# Side-chain replacements in an antibody Fv against reactive intermediate/imine deaminase

Target, reactive intermediate/imine deaminase: MKSIINTDKAPQPIGPYSQGIVADGGKLIFTAGQVGVNPATGDFVAGGIKEQVQQALENLKAVLEAGGGSLADVVKTTVFLKDLNDFAALNEVFALYFTQRQPARSAIQAARLPKDALVEIEAIAVV

Starting Fv, with heavy (HC) and light (LC) chains each numbered sequentially: VH: QITLKESGPTLVKPTQTLTLTCTFSGFDLETDFLNFSWIRQPPGKALEWLALIAEFGEPQNNPSLKSRLTVTKDTSKNQVVLTMTNMDPVDTATYYCARYITKDSKAYWGQGTLVTVSS VL: DIQMTQSPSSLSTSVGDRVTITCRASQGVSKKVAWYQQKPGKAPKLLIYEASRLASGVASRFSGSGSGTDFTFTISSLQPEDVATYFCQQLYKLPTTFGQGTKLEIK

All structures and binding effects here come from computed models of the complex, and none is measured.

## HC Phe33 to Glu

HC Phe33, in CDR-H1, rests against target Val37, Phe44 and Lys115. The predicted effect of Glu on binding, judged against the starting design, is neutral. Glu33 keeps only the Lys115 contact, where its negative charge may offset the lost hydrophobic packing. The start remains the baseline.

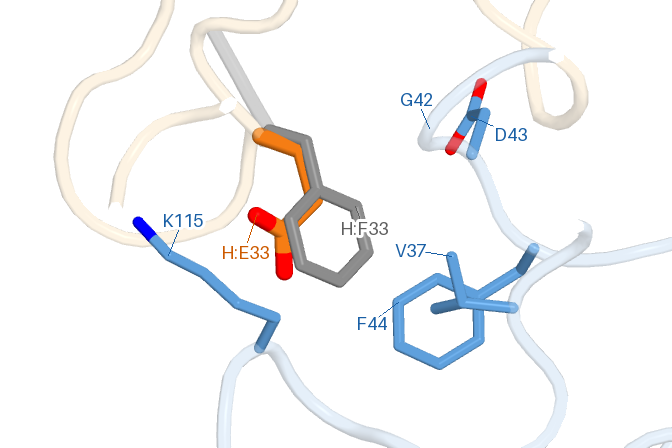
HC Phe33 (gray) to Glu (orange), with target Val37, Gly42, Asp43, Phe44 and Lys115 in blue. Only one of the repeated predictions is pictured each time, with dashes for its possible hydrogen bonds; the text counts only contacts that most of the models share.

## HC Thr102 to Asn and LC Tyr92 to Asn

HC Thr102 in CDR-H3 has no consistent target contact, and LC Tyr92 in CDR-L3 only grazes target Ala40. Bearing Asn at both positions, the candidate is predicted to bind with unchanged strength. HC Asn102 hydrogen-bonds to the target Phe44 backbone, while LC Asn92 stays peripheral. The new bond may only repay the cost of displacing water. Neither replacement is kept.

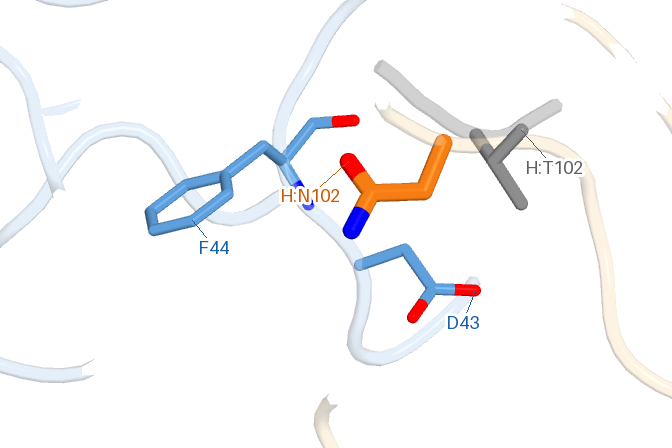
HC Thr102 to Asn, with target Asp43 and Phe44.

## HC Glu30 to Asp and HC Tyr100 to Trp

HC Glu30 in CDR-H1 forms a salt bridge with target Arg112, and HC Tyr100 in CDR-H3 lies against target Thr41. With Asp and Trp in their places, predicted binding improves, and both enter the baseline.

The shorter HC Asp30 loses the salt bridge, while HC Trp100 covers target Thr41 and Asp43. Nearby, HC Arg99 gives up its salt bridge to Asp43, but HC Thr102 now packs against target Phe44 and hydrogen-bonds to both Asp43 and Phe44. The larger ring may seat CDR-H3 better on this target loop, although this candidate alone cannot separate the two replacements.

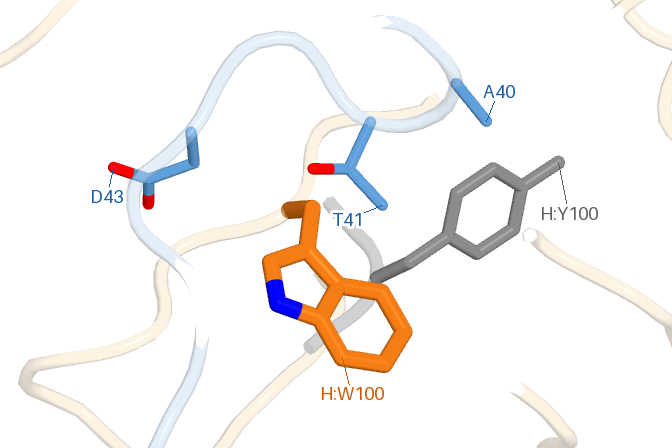
HC Tyr100 to Trp, with target Ala40, Thr41 and Asp43.

## LC Glu50 to Phe

LC Glu50 in CDR-L2 just brushes target Ala46. The computed effect of Phe, judged against the baseline, is neutral. The ring meets target Val45, Ala46 and Glu51, but LC Arg53 loses its own packing on Ala46, so one contact probably substitutes for another. Glu50 stays.

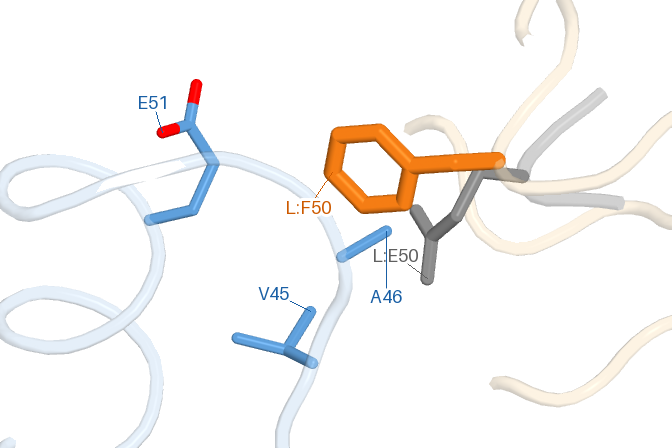
LC Glu50 to Phe, with target Val45, Ala46 and Glu51.

## HC Thr31 to Lys

HC Thr31 in CDR-H1 sits at the fringe of target Arg112, Lys115 and Asp116. Bearing Lys here, the Fv is expected to bind about as strongly as before. Lys31 is just as loosely engaged and forms no salt bridge with Asp116, which may be why the added charge matters little. The baseline is unchanged.

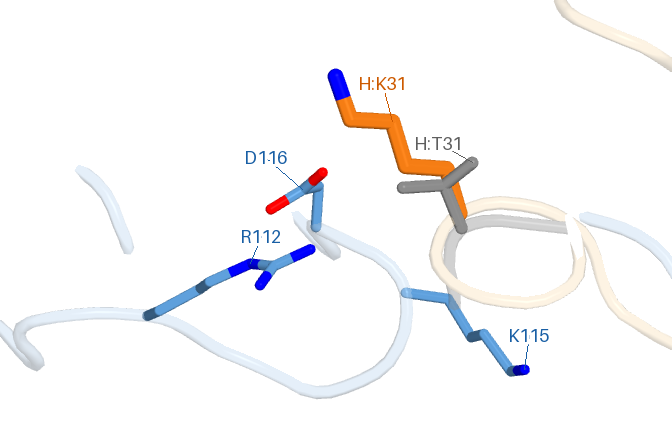
HC Thr31 to Lys, with target Arg112, Lys115 and Asp116.

## HC Trp100 to Leu and HC Thr102 to Phe

HC Trp100 packs against target Thr41 and Asp43. HC Thr102 makes a backbone hydrogen bond to target Asp43, bonds to the Phe44 backbone, and touches Phe44 and Ala46. With Leu and Phe in these positions, modelled binding is compromised, so both are dropped.

HC Leu100 hardly reaches Thr41, and HC Phe102 keeps only a glancing contact with Asp43. Salt bridges return from HC Arg99 to target Asp43 and from LC Arg53 to target Glu51, without making up the difference. Lost packing and hydrogen bonds are the likely cause, though either replacement could dominate.

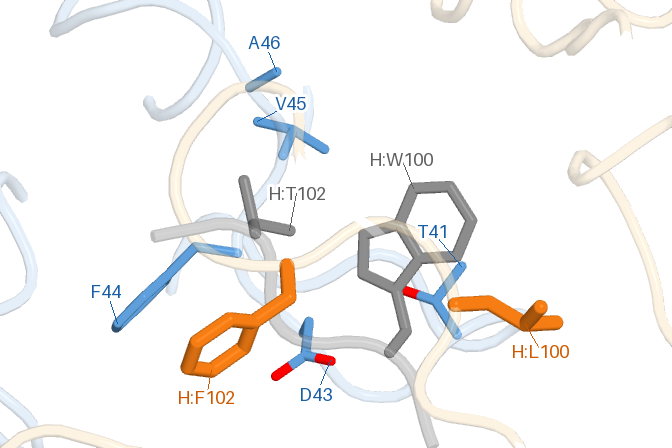
HC Trp100 to Leu and Thr102 to Phe, with target Thr41, Asp43, Phe44, Val45 and Ala46.

## LC Lys32 to Phe

LC Lys32 in CDR-L1 hydrogen-bonds to Gln55 on a target helix. The predicted effect of Phe on binding is an improvement over the baseline. The ring trades that bond for packing against target Val45, and LC Glu50 gains a hydrogen bond to the target Ala46 backbone. Covering a hydrophobic side chain is plausibly worth more than a polar bond from a flexible lysine. Phe32 is carried forward.

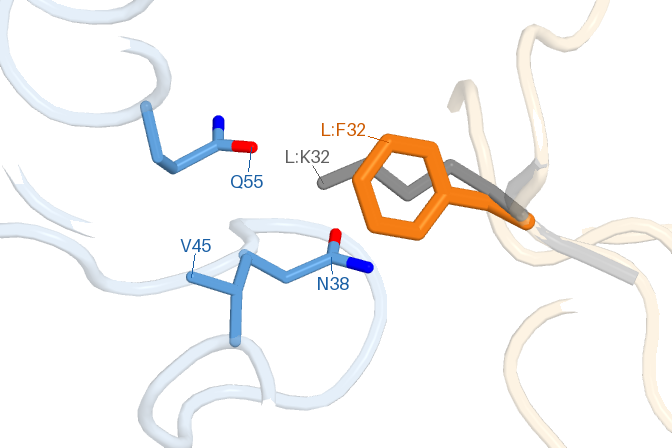
LC Lys32 to Phe, with target Asn38, Val45 and Gln55.

## HC Asp30 to Glu

HC Asp30 makes only marginal contact with target Arg112 and Lys115. Bearing the original Glu, the candidate binds with unchanged strength in the prediction. The longer side chain restores the Arg112 salt bridge, apparently to little benefit, and Asp30 stays. This points to HC Trp100 as the source of the earlier paired gain.

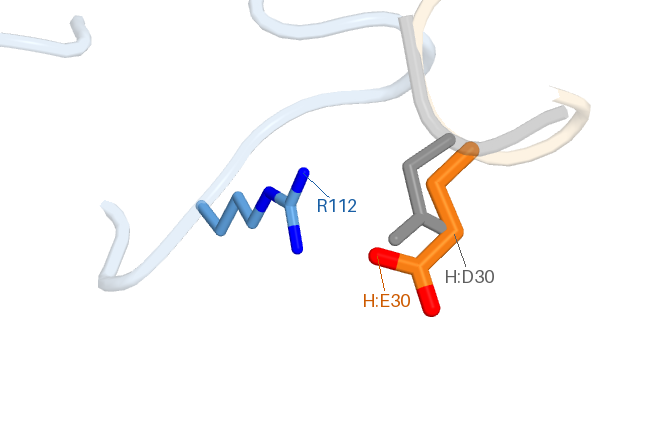
HC Asp30 to Glu, with target Arg112.

## HC Ile101 to Ser

HC Ile101 in CDR-H3 lightly touches target Asp43. With Ser in its place, binding is expected to improve. Ser101 touches Asp43 just as lightly, so the contacts do not explain the gain. A small polar residue might suit the loop's conformation or exposure better. Ser101 joins the baseline.

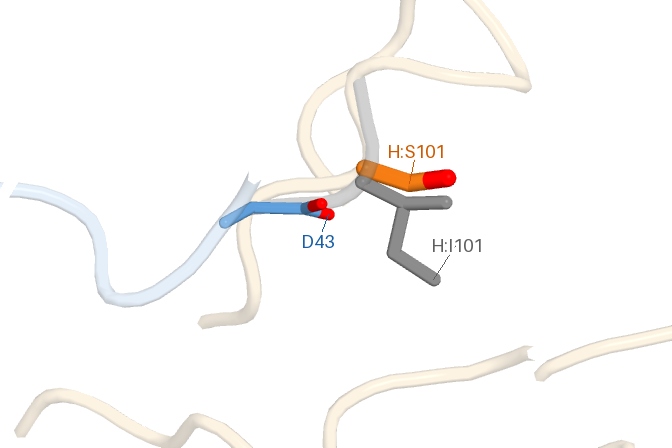
HC Ile101 to Ser, with target Asp43.

## HC Gly57 to Gln

HC Gly57 in CDR-H2 has no lasting contact with the target. The modelled effect of Gln on binding is neutral. It skims target Pro39, and LC Leu91 picks up packing on target Ala40, but these additions seem too slight to matter. Gly57 is retained.

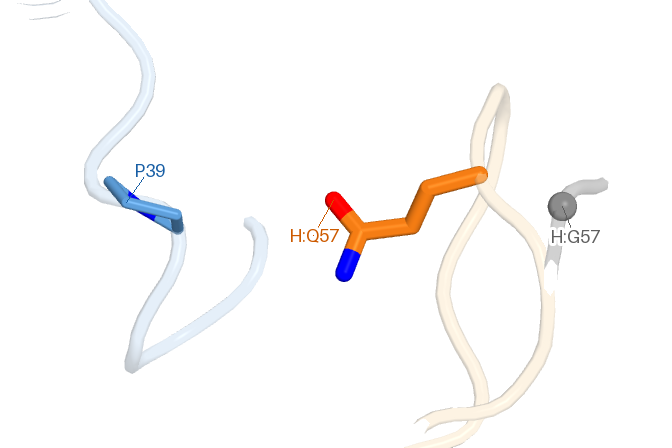
HC Gly57 to Gln, with target Pro39.

## LC Glu50 to Ser and LC Leu94 to Ser

LC Glu50 lies against target Ala46 and hydrogen-bonds to its backbone, while LC Leu94 in CDR-L3 covers target Ala40. Bearing both serines, the Fv is predicted to bind about as well as the baseline. Both contacts fade, but HC Leu52 now packs against Ala40 and HC Gln60 bonds to the target Pro39 backbone, which may compensate. Neither serine is kept.

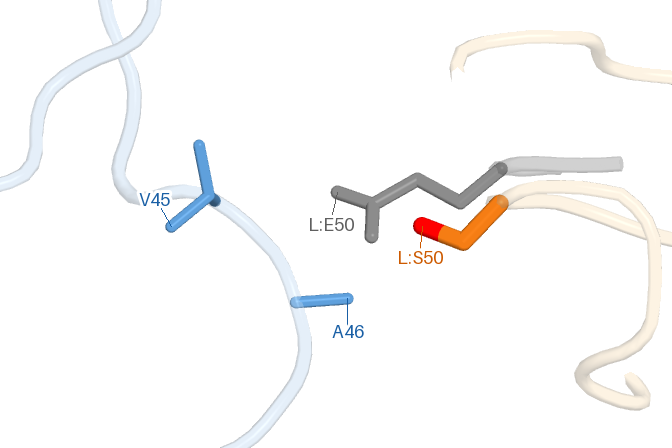
LC Glu50 to Ser, with target Val45 and Ala46.

## HC Asp30 to Glu, alongside HC Ser101

In the baseline that now carries HC Ser101, HC Asp30 still only grazes target Arg112 and Lys115. Putting Glu here leaves predicted binding essentially untouched. The Arg112 salt bridge again forms without a benefit, perhaps because water competes well for both charges. Asp30 remains.

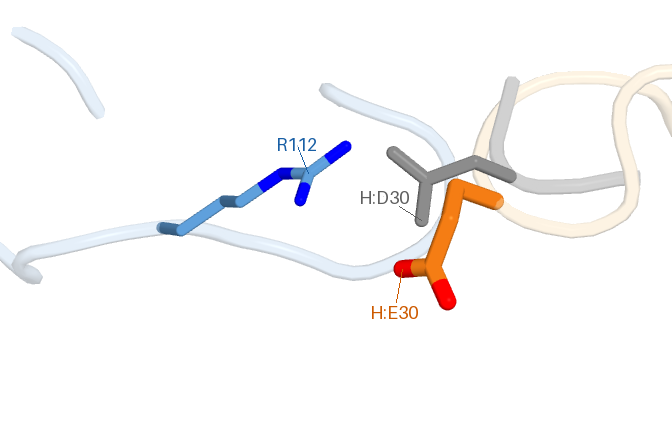
HC Asp30 to Glu, with target Arg112.

## HC Asn35 to Pro and HC Trp100 to Tyr

HC Asn35 in CDR-H1 sits against target Gly42 and hydrogen-bonds to its backbone, and HC Trp100 rests on target Thr41. The predicted effect of Pro and Tyr together is a large reduction in binding.

Both packing contacts survive, but proline cannot donate the hydrogen bond and may also distort the local backbone. Tyr100 presumably gives back the earlier gain as well, so the loss cannot be assigned to proline alone. The baseline keeps Asn35 and Trp100.

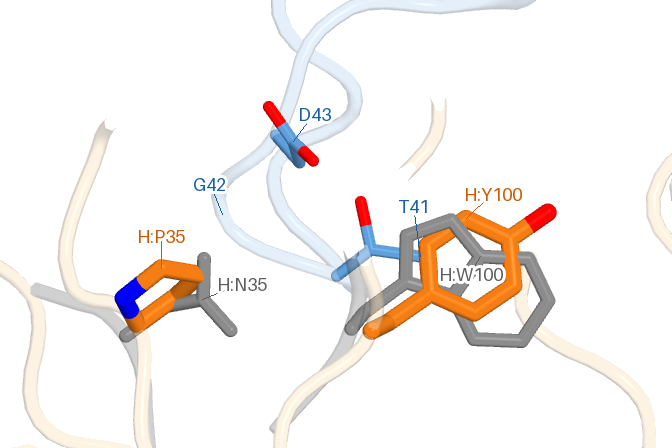
HC Asn35 to Pro and Trp100 to Tyr, with target Thr41, Gly42 and Asp43.

## LC Tyr49 to Asp

LC Tyr49, a framework residue, makes faint contact with target Ala46. Bearing Asp here, the candidate is predicted to bind less strongly. Asp49 has no stable target contact, while HC Arg99 regains its salt bridge to target Asp43. So small a contact loss hardly explains the result, and the ring may instead support the neighboring binding loops. Tyr49 stays.

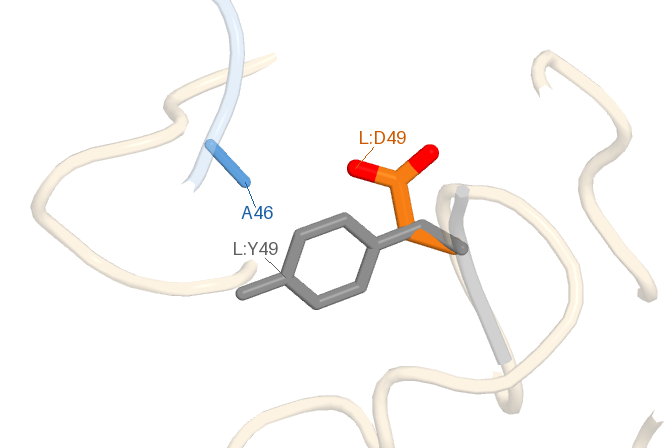
LC Tyr49 to Asp, with target Ala46.

## HC Asp30 to Ser and HC Arg99 to Ser

HC Asp30 lies at the edge of target Arg112 and Lys115, and HC Arg99 in CDR-H3 brushes target Asp43. With Ser at both, computed binding is about the same. HC Ser30 makes a backbone hydrogen bond to Arg112, and HC Ser99 has no steady partner. HC Asn35 swaps its bond to target Gly42 for packing on Thr41, and HC Phe33 loses its packing on Asp43. These shifts appear to cancel, and neither replacement is kept.

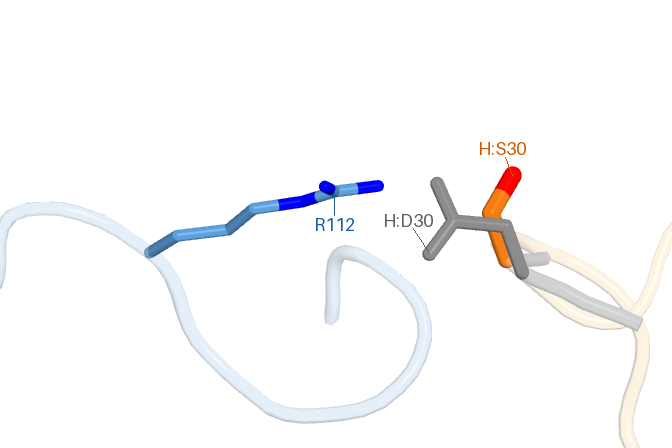
HC Asp30 to Ser, with target Arg112.

## The best design and what the target favors

The best design carries HC Glu30 to Asp, HC Tyr100 to Trp, HC Ile101 to Ser and LC Lys32 to Phe. It is predicted to bind far better than the start, with a confidently modelled interface.

Final Fv: VH: QITLKESGPTLVKPTQTLTLTCTFSGFDLDTDFLNFSWIRQPPGKALEWLALIAEFGEPQNNPSLKSRLTVTKDTSKNQVVLTMTNMDPVDTATYYCARWSTKDSKAYWGQGTLVTVSS VL: DIQMTQSPSSLSTSVGDRVTITCRASQGVSKFVAWYQQKPGKAPKLLIYEASRLASGVASRFSGSGSGTDFTFTISSLQPEDVATYFCQQLYKLPTTFGQGTKLEIK

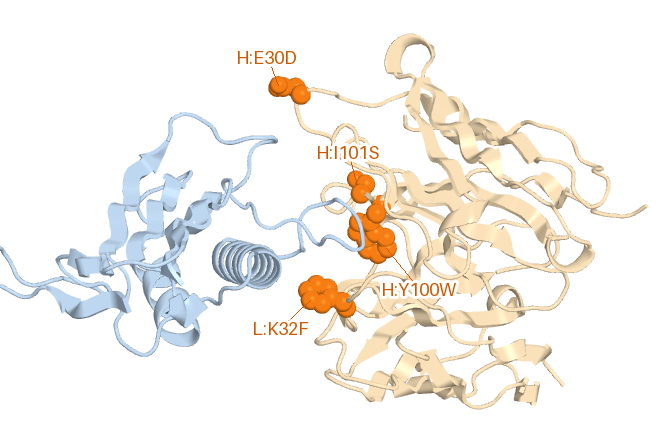
The whole final complex, with the target pale blue, the binder pale orange and the side chains that differ from the start as orange spheres.

The predictions favor close packing and backbone hydrogen bonds along the target loop from Val37 to Ala46. Aromatic rings suit two spots in particular: HC Trp100 on target Thr41 and LC Phe32 on target Val45. Compact polar side chains supply hydrogen bonds, with HC Asn35 at target Gly42 and HC Thr102 at target Asp43 and Phe44. Ser is preferred to Ile at HC position 101, for reasons the contacts leave open.

LC Leu91 also holds target Asn38 and Thr41, while HC Leu29, Asp32 and Glu55 engage target Lys115, though no candidate tests those positions. HC Phe33 packs broadly, yet tolerates Glu in the starting design.

The models give little reward for a salt bridge to target Arg112 or extra contact from HC position 57 and LC position 50. They disfavor Asp in place of LC Tyr49, HC Leu100 combined with Phe102, and above all HC Pro35 combined with Tyr100.